Engineer: The target is a DUF6884 domain-containing protein: MKIVLISCVSKKAPQPMQAEELYQSPLFVKSLAYAKKLKPDAIYILSALHHLLPLDKVTAPYNLTLNTMSKKERTEWGKKVVEQLKQVTNLEKDTFVILAGENYLTPIQSHLKHLELPLKGMKIGERLQFLTNKTA

The starting antibody Fv, with heavy (HC) and light (LC) chains each numbered sequentially, is: VH: EVQLVQSGAEVKKPGSSVKVSCKASGGTFNRYNYSWVRQAPGQGLEWMGVIRPRWGIVNYAQKFQGRVTITADESTSTAYMELSSLRSEDTAVYYCARKGDTYGGLGYWGQGTLVTVSS VL: NFMLTQPHSVSESPGKTVTISCTRSSGSFEHYEVQWYQQRPGSAPTTVIYENNKRPSGVPDRFSGSIDSSSNSASLTISGLKTEDEADYYCQSDAILFRIKVFGGGTKLTVL

Predicted complex (target, then binder):
Amino acid sequence: MKIVLISCVSKKAPQPMQAEELYQSPLFVKSLAYAKKLKPDAIYILSALHHLLPLDKVTAPYNLTLNTMSKKERTEWGKKVVEQLKQVTNLEKDTFVILAGENYLTPIQSHLKHLELPLKGMKIGERLQFLTNKTA
Amino acid sequence: EVQLVQSGAEVKKPGSSVKVSCKASGGTFNRYNYSWVRQAPGQGLEWMGVIRPRWGIVNYAQKFQGRVTITADESTSTAYMELSSLRSEDTAVYYCARKGDTYGGLGYWGQGTLVTVSS
Amino acid sequence: NFMLTQPHSVSESPGKTVTISCTRSSGSFEHYEVQWYQQRPGSAPTTVIYENNKRPSGVPDRFSGSIDSSSNSASLTISGLKTEDEADYYCQSDAILFRIKVFGGGTKLTVL
């Protein structure tokens, strides 16, 4: 299977809604649009609070980010995400396309056999331009 | 207001199939997911599966995998459940249910469709 | 994958308080929230509690929900019982990243 993982780091809507609508930053919106164009078997959000989050899970706004966590806290977060991934994917056979920042990728990376990192080496402005070009 | 209106009662023979419809109104059809839940006479509620029309994603309860097919038609705002290879144990009321507006539980329920499987 | 276990029946007098339990065999209600449904004879179920302890609009505040992480259980509490509360009550929760839903076996509440 092809699985896309998208991190969420900023701007959220002020009220509970489906997760794909809750995160409103330009980077998230463009990442989701790109992910949909890949026609993957599934798309999940990497949530600091909720770990592995389906797009249609109704989710309240929150102010937690991995960017402010310790390495130990990120490692524990990553273990929970991997446990969830085992339920719905095959870590050895499935391909994981990562549209996430390093703080979200690093705690789970070693558990995923087949990774694609289309944004690797890009700064925020380069990521936005790449995603815009791929979804035009 | 949200309404789910189901097709009428059916009497079926063993080995045949039944397809129940659920027409949704009072919201944007593709924004929500739709579950099918059945209840045999004197028995509890049994979840059969869900469709997410926006994504075309369907998940089935393991018990019904291979016999149930859940579909949706956006143009008519209608969800469907088809159960094949019917047996007498499939005699039940079949409900469609939509997720709540601001929560994932089953917030709106159709009136139910009685399916009777008899010789 | 998992089961939700409820008592088969409970009974109590009008004006009193009843609690209906729901025990989850694996996973947790903190991650996979419980919903509670009321079903009167001949009618479709209706939601009385969602997300462990929240009420939909129109549900009286004498209906309340709670969870207990130590016993991996959920409770529906109905205070000030009325004869109209006589119904079947089902707990429901999710698993496998919200891909599946499971109902408890149901509890028949009798108001004597």
């Amino acid at each position: 299977m092809k699985i896309v993982l998208i991190s969420c780091v900023s701007k959220k809507a002020p009220q509970p809604m489906q997760a794909e609508e809750l995160y409103q930053s330009p980077l998230f919106v463009k990442s989701l649009a790109y992910a949909k164009k890949l026609k993957p078997d599934a798309i999940y959000i990497l949530s600091a609070l909720h770990h592995l989050l389906p797009l249609d899970k109704v989710t309240a706004p929150y102010n937690l980010t991995l960017n402010t966590m310790s390495k130990k806290e990120r490692t524990e977060w990553g273990k929970k995400v991997v446990e969830q991934l085992k339920q719905v994917t095959n870590l050895e056979k499935d391909t994981f396309v990562i549209l996430a920042g390093e703080n979200y990728l690093t705690p789970i990376q070693s558990h995923l056999k087949h990774l694609e990192l289309p944004l690797k080496g890009m700064k925020i402005g380069e990521r936005l331009q790449f995603l815009t070009n791929k979804t035009a | 207001e949200v309404q789910l209106v189901q097709s009428g009662a059916e009497v079926k023979k063993p080995g045949s199939s039944v397809k129940v419809s659920c027409k949704a109104s009072g919201g944007t059809f593709n924004r929500y997911n739709y579950s099918w839940v059945r209840q045999a006479p004197g028995q509890g509620l049994e979840w059969m599966g869900v469709i997410r029309p926006r994504w075309g994603i369907v998940n089935y309860a393991q018990k019904f995998q291979g016999r149930v097919t859940i579909t949706a038609d956006e143009s008519t705002s209608t969800a469907y459940m088809e159960l094949s290879s019917l047996r007498s144990e499939d005699t039940a009321v079949y409900y469609c249910a939509r997720k709540g507006d601001t929560y994932g539980g089953l917030g709106y329920w159709g009136q139910g469709t009685l399916v009777t499987v008899s010789s | 994958n998992f089961m939700l276990t409820q008592p088969h029946s409970v009974s109590e007098s009008p004006g009193k308080t009843v609690t209906i339990s729901c025990t989850r065999s694996s996973g947790s209600f903190e991650h996979y929230e419980v919903q509670w449904y009321q079903q009167r004879p001949g009618s479709a179920p209706t939601t009385v509690i969602y997300e462990n302890n929240k009420r939909p609009s129109g549900v009286p505040d004498r209906f309340s929900g709670s969870i207990d992480s130590s016993s991996n259980s959920a409770s529906l509490t109905i205070s000030g019982l009325k004869t109209e509360d006589e119904a079947d009550y089902y707990c429901q929760s999710d698993a496998i990243l919200f891909r599946i839903k499971v109902f408890g076996g149901g509890t028949k509440l009798t108001v004597l």

Analyst: Every structure here, and every gain, loss or tie in binding, is a computational estimate rather than a measurement.

Engineer: Does the LC L97S/R99P mutant bind less or more avidly than the starting design?

Analyst: Far less avidly, by prediction. In CDR-L3, L97 nestles against target Y44, L52, P54, Q84 and V88, while R99 hydrogen-bonds to target Y44 and rests on V88. The mutant has no reliable pose. Serine probably covers that greasy patch poorly, and proline may distort the loop, but their effects can't be separated.

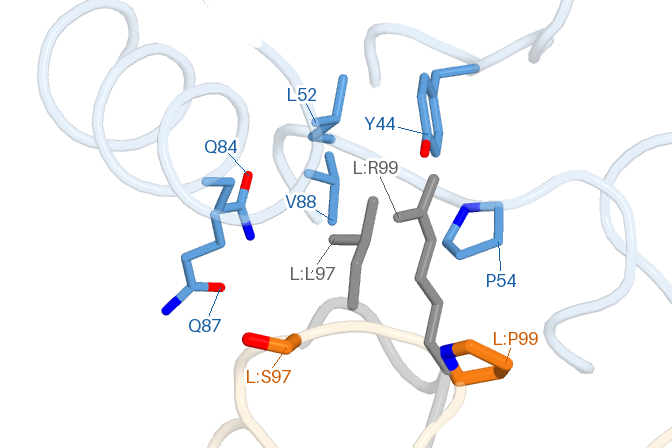
LC L97S/R99P overlaid on the earlier pose, with old side chains gray, new ones orange, and target Y44, L52, P54, Q84, Q87 and V88 blue. Throughout, dashed lines are the polar contacts of just the one model drawn; a bond that most other predictions lack is treated as absent in the text.

Engineer: What does HC T102V with LC I96S do to affinity?

Analyst: It lowers predicted affinity sharply. HC T102 only grazes target V58, and LC I96 only brushes target Q87 and V88. The mutant can't be placed with confidence, and such light contacts don't explain the loss.

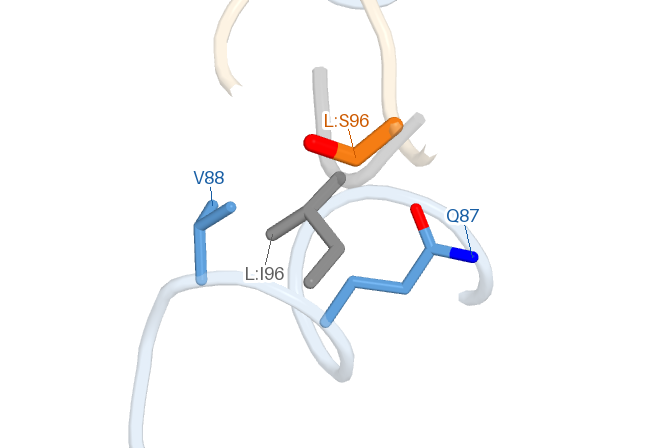
LC I96S overlaid on the earlier pose, beside target Q87 and V88.

Engineer: Would LC E33W/L97K help or hurt the interaction?

Analyst: Hurt, and badly, the predictions say, with no dependable pose emerging. Tryptophan can't keep the salt bridge from E33 in CDR-L1 to target K57, and lysine brings a charge to the largely hydrophobic patch that LC L97 covers. Either could be responsible.

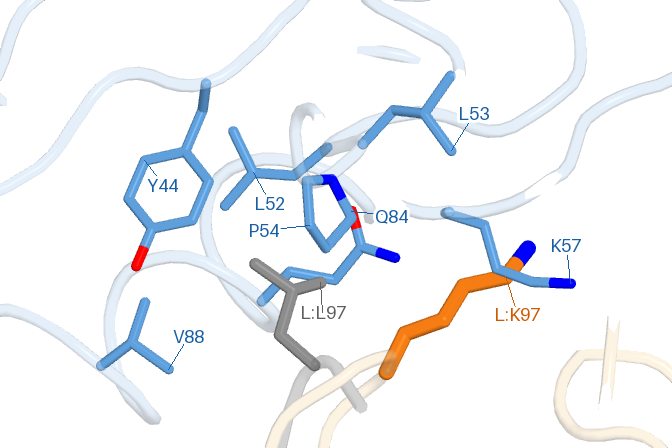
LC L97K overlaid on the earlier pose, with target Y44, L52, P54, Q84 and V88.

Engineer: True or false: HC G104N would cost some binding.

Analyst: False; predicted binding rises greatly, making this the running best. In CDR-H3, glycine hardly reaches target V58, whereas asparagine lies against target K57 and V58 and hydrogen-bonds to the V58 backbone. That bond plausibly anchors the loop. Elsewhere, HC Y32, N33 and W55 gain contacts with target Q18, D56 and L32 respectively, although HC R52 loses its salt bridge to target D56 and LC R99 its hydrogen bond to target Y44.

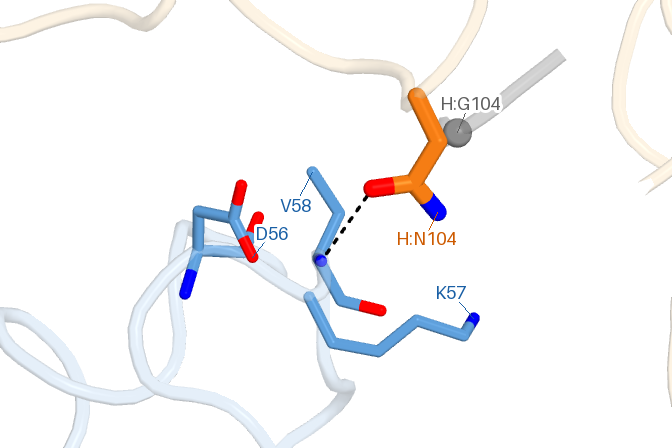
HC G104N with target D56, K57 and V58.

Engineer: Does HC W55G bind less or more avidly than the running best?

Analyst: About equally, as modelled, so tryptophan stays. Glycine gives up this CDR-H2 residue's hydrogen bond to target E20 and its packing against L32, K36, I43 and L55. The salt bridge from HC R54 to target E20 also goes. New contacts may compensate: HC R52 and K99 with target D56, and LC Y32 with target Q87.

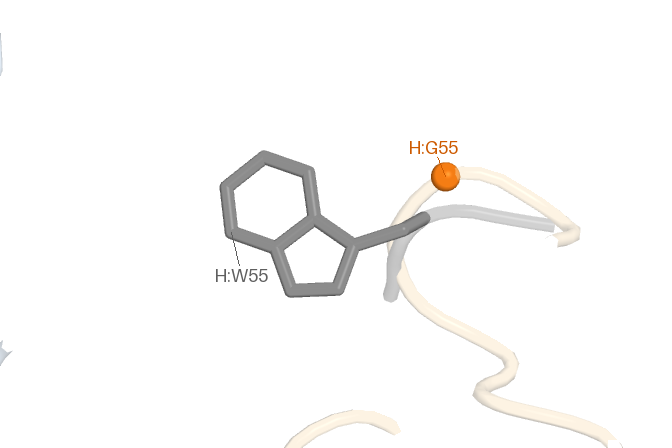
HC W55G, with the old binder overlaid on the new pose and no target residue near enough to draw.

Engineer: What does HC N104F do to affinity?

Analyst: Computed affinity falls steeply. Phenylalanine leans on target D56 and K57 but loses the packing and backbone hydrogen bond at V58. Its ring has no equivalent of asparagine's amide, which suggests that this site rewards a polar bond more than bulk.

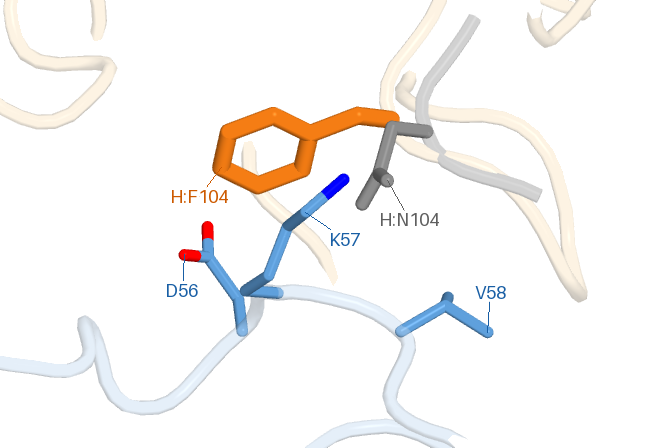
HC N104F with target D56, K57 and V58.

Engineer: Would HC W55Y help or hurt?

Analyst: It's predicted to help, and it joins HC G104N in the running best. Tyrosine keeps the hydrogen bond to target E20 and the contacts with L32, K36, I43 and L55, and now also presses against E20. HC K99 gains a hydrogen bond to target Q18. Since glycine ties with tryptophan, the benefit probably reflects tyrosine's particular fit more than a need for a large ring.

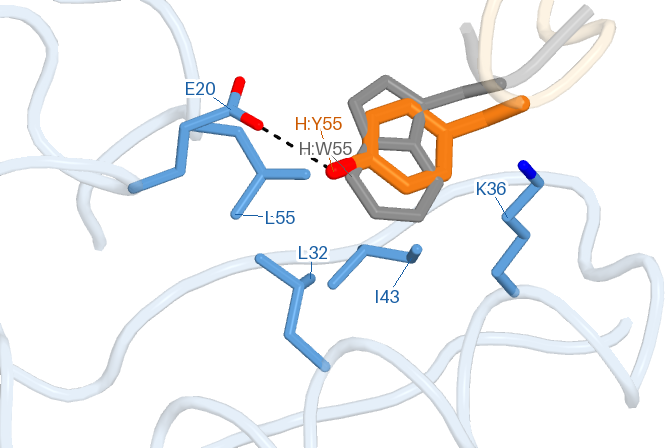
HC W55Y with target E20, L32, K36, I43 and L55.

Engineer: True or false: HC Y103V would cost some binding.

Analyst: False; modelled binding is retained, and the running best is unchanged. Both side chains merely skim target V58, so this CDR-H3 ring seems to contribute little. HC Y32 loses its contact with target Q18 at no evident cost.

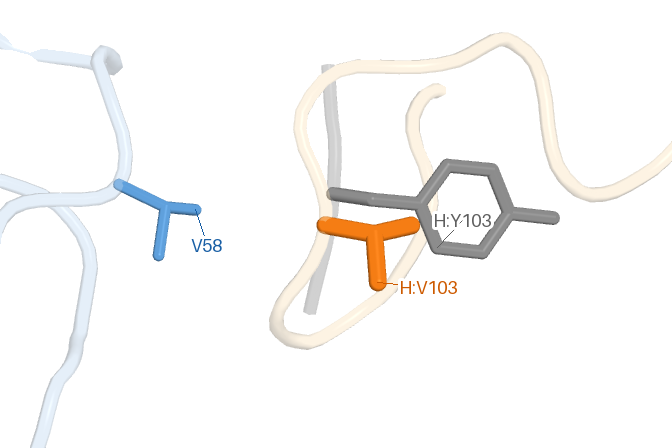
HC Y103V with target V58.

Engineer: Does HC R54K bind less or more avidly than the running best?

Analyst: About as avidly, by prediction, so arginine stays. Either residue forms a salt bridge from CDR-H2 to target E20, suggesting that the positive charge matters more than the group carrying it.

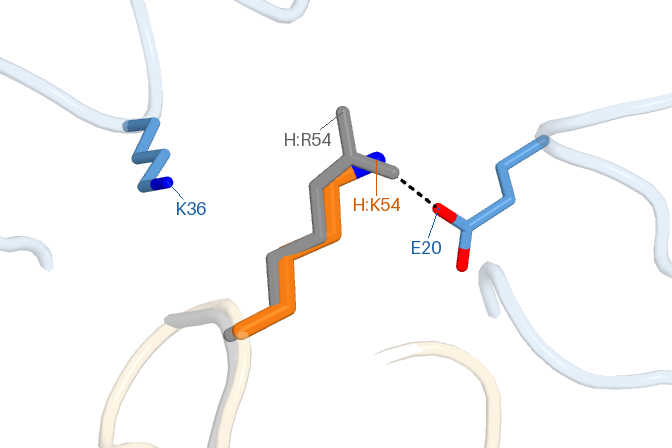
HC R54K with target E20 and K36.

Engineer: What does HC N33A/T102D do to affinity?

Analyst: It raises predicted affinity, and both mutations are carried forward. In CDR-H1, alanine trades asparagine's hydrogen bond to target D56 for a glancing touch. In CDR-H3, aspartate only grazes target V58, as threonine does. HC R52 gains packing against target D56, while LC F98 loses it against target P54. These contacts don't readily explain the gain, and neither mutation can be credited alone.

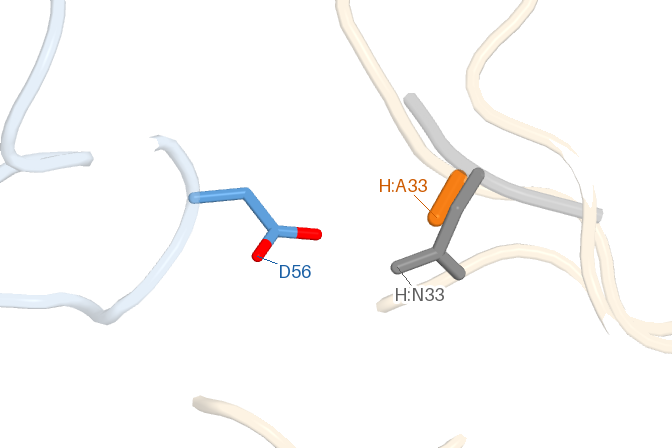
HC N33A with target D56.

Engineer: Would HC K99L/N104H help or hurt?

Analyst: It's expected to hurt severely, and the mutant has no trustworthy pose. In CDR-H3, K99 hydrogen-bonds to target Q18 and lies against D56, while HC N104 contacts target K57 and bonds to the V58 backbone. Leucine's side chain can't hydrogen-bond, and histidine may not match asparagine's geometry, but the share due to each is unknown.

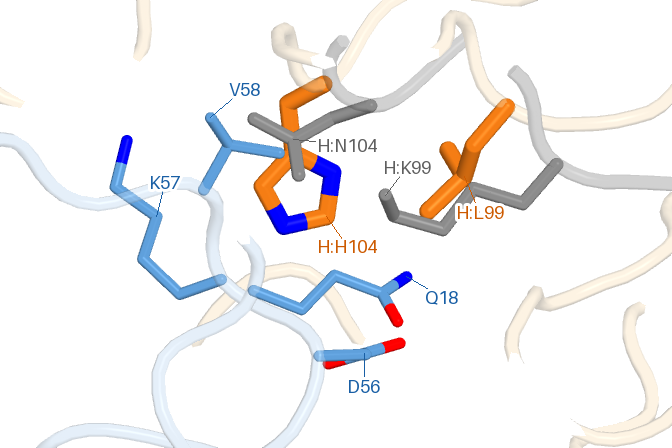
HC K99L/N104H with target Q18, D56, K57 and V58.

Engineer: True or false: HC Y32F/R54Q would cost some binding.

Analyst: True, predicted binding drops. Phenylalanine keeps tyrosine's contact with target Q18, but glutamine loses the salt bridge and only brushes target E20 and K36. Nearby, HC Y55 slips off target L32 and I43, and HC I57 off target D41. The missing charge is a plausible cause, though this pair doesn't isolate it.

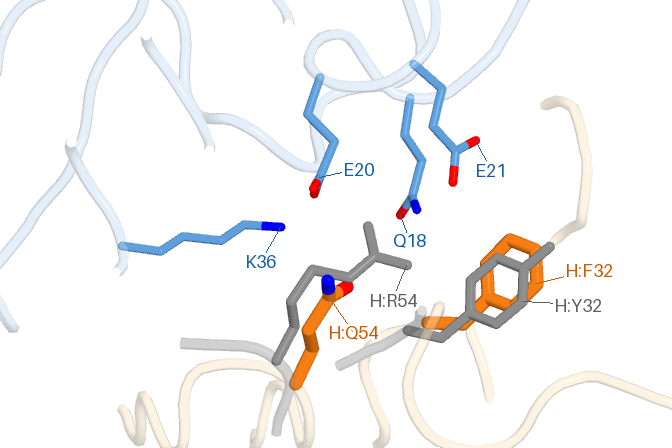
HC Y32F/R54Q with target Q18, E20, E21 and K36.

Engineer: Does HC R54W bind less or more avidly than the running best?

Analyst: Far less avidly, as computed. Tryptophan settles against target K36 and forfeits the salt bridge to E20. HC R52 and Y55 lose their hold on target E20 too, although HC R52 gains a salt bridge to target D56. With lysine tolerated and the glutamine-bearing mutant worse, this position appears to need a positive charge.

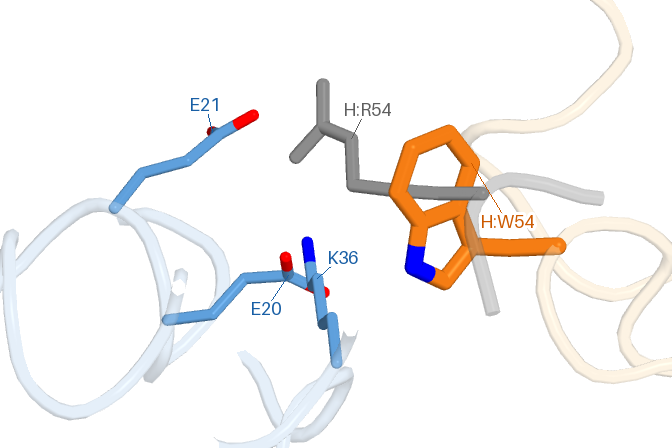
HC R54W with target E20, E21 and K36.

Engineer: What does LC F98I do to affinity?

Analyst: It greatly lowers modelled affinity. The CDR-L3 phenylalanine rests against target K57, whereas isoleucine only skims target Q87 and V88. LC I96 takes up contact with target K57, but HC Y55 loses target L32 and I43, and HC I57 loses target D41. A flat ring along the lysine may help seat the whole binder in a way the branched side chain can't.

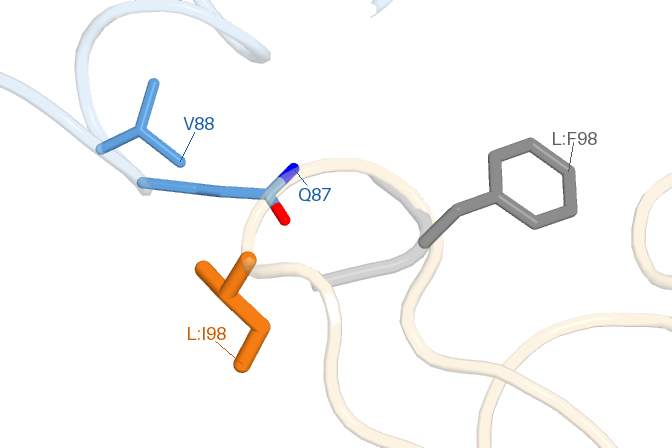
LC F98I, with the old binder overlaid on the new pose, beside target Q87 and V88.

Engineer: Which design comes out best overall?

Analyst: The HC N33A/W55Y/T102D/G104N mutant, which has a confidently modelled interface and is predicted to bind far better than the start: VH: EVQLVQSGAEVKKPGSSVKVSCKASGGTFNRYAYSWVRQAPGQGLEWMGVIRPRYGIVNYAQKFQGRVTITADESTSTAYMELSSLRSEDTAVYYCARKGDDYNGLGYWGQGTLVTVSS VL: NFMLTQPHSVSESPGKTVTISCTRSSGSFEHYEVQWYQQRPGSAPTTVIYENNKRPSGVPDRFSGSIDSSSNSASLTISGLKTEDEADYYCQSDAILFRIKVFGGGTKLTVL

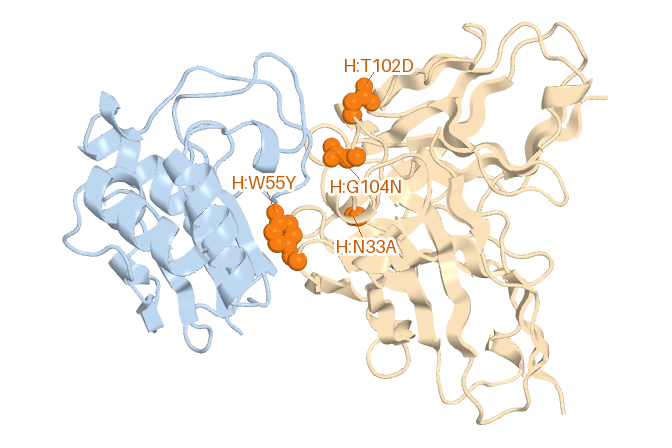
The whole final complex, with the target pale blue, the binder pale orange and side chains that differ from the start as orange spheres.

Engineer: What does this target want from a binder?

Analyst: On the heavy chain, the predictions favor asparagine at 104 to bond with the target V58 backbone, arginine or lysine at 54 to pair with target E20, and tyrosine at 55 to span target E20 and the patch around L32, I43 and L55. They also favor HC A33 and D102 together, for unclear reasons, while HC 103 accepts tyrosine or valine.

On the light chain, they favor phenylalanine at 98 against target K57. Paired mutations suggest, less firmly, keeping hydrophobic LC I96 and L97 near target V88, acidic LC E33 opposite target K57, and HC K99 by target Q18 and D56. They argue against phenylalanine at HC 104, an uncharged residue at HC 54, isoleucine at LC 98, and polar replacements in the hydrophobic stretch of CDR-L3.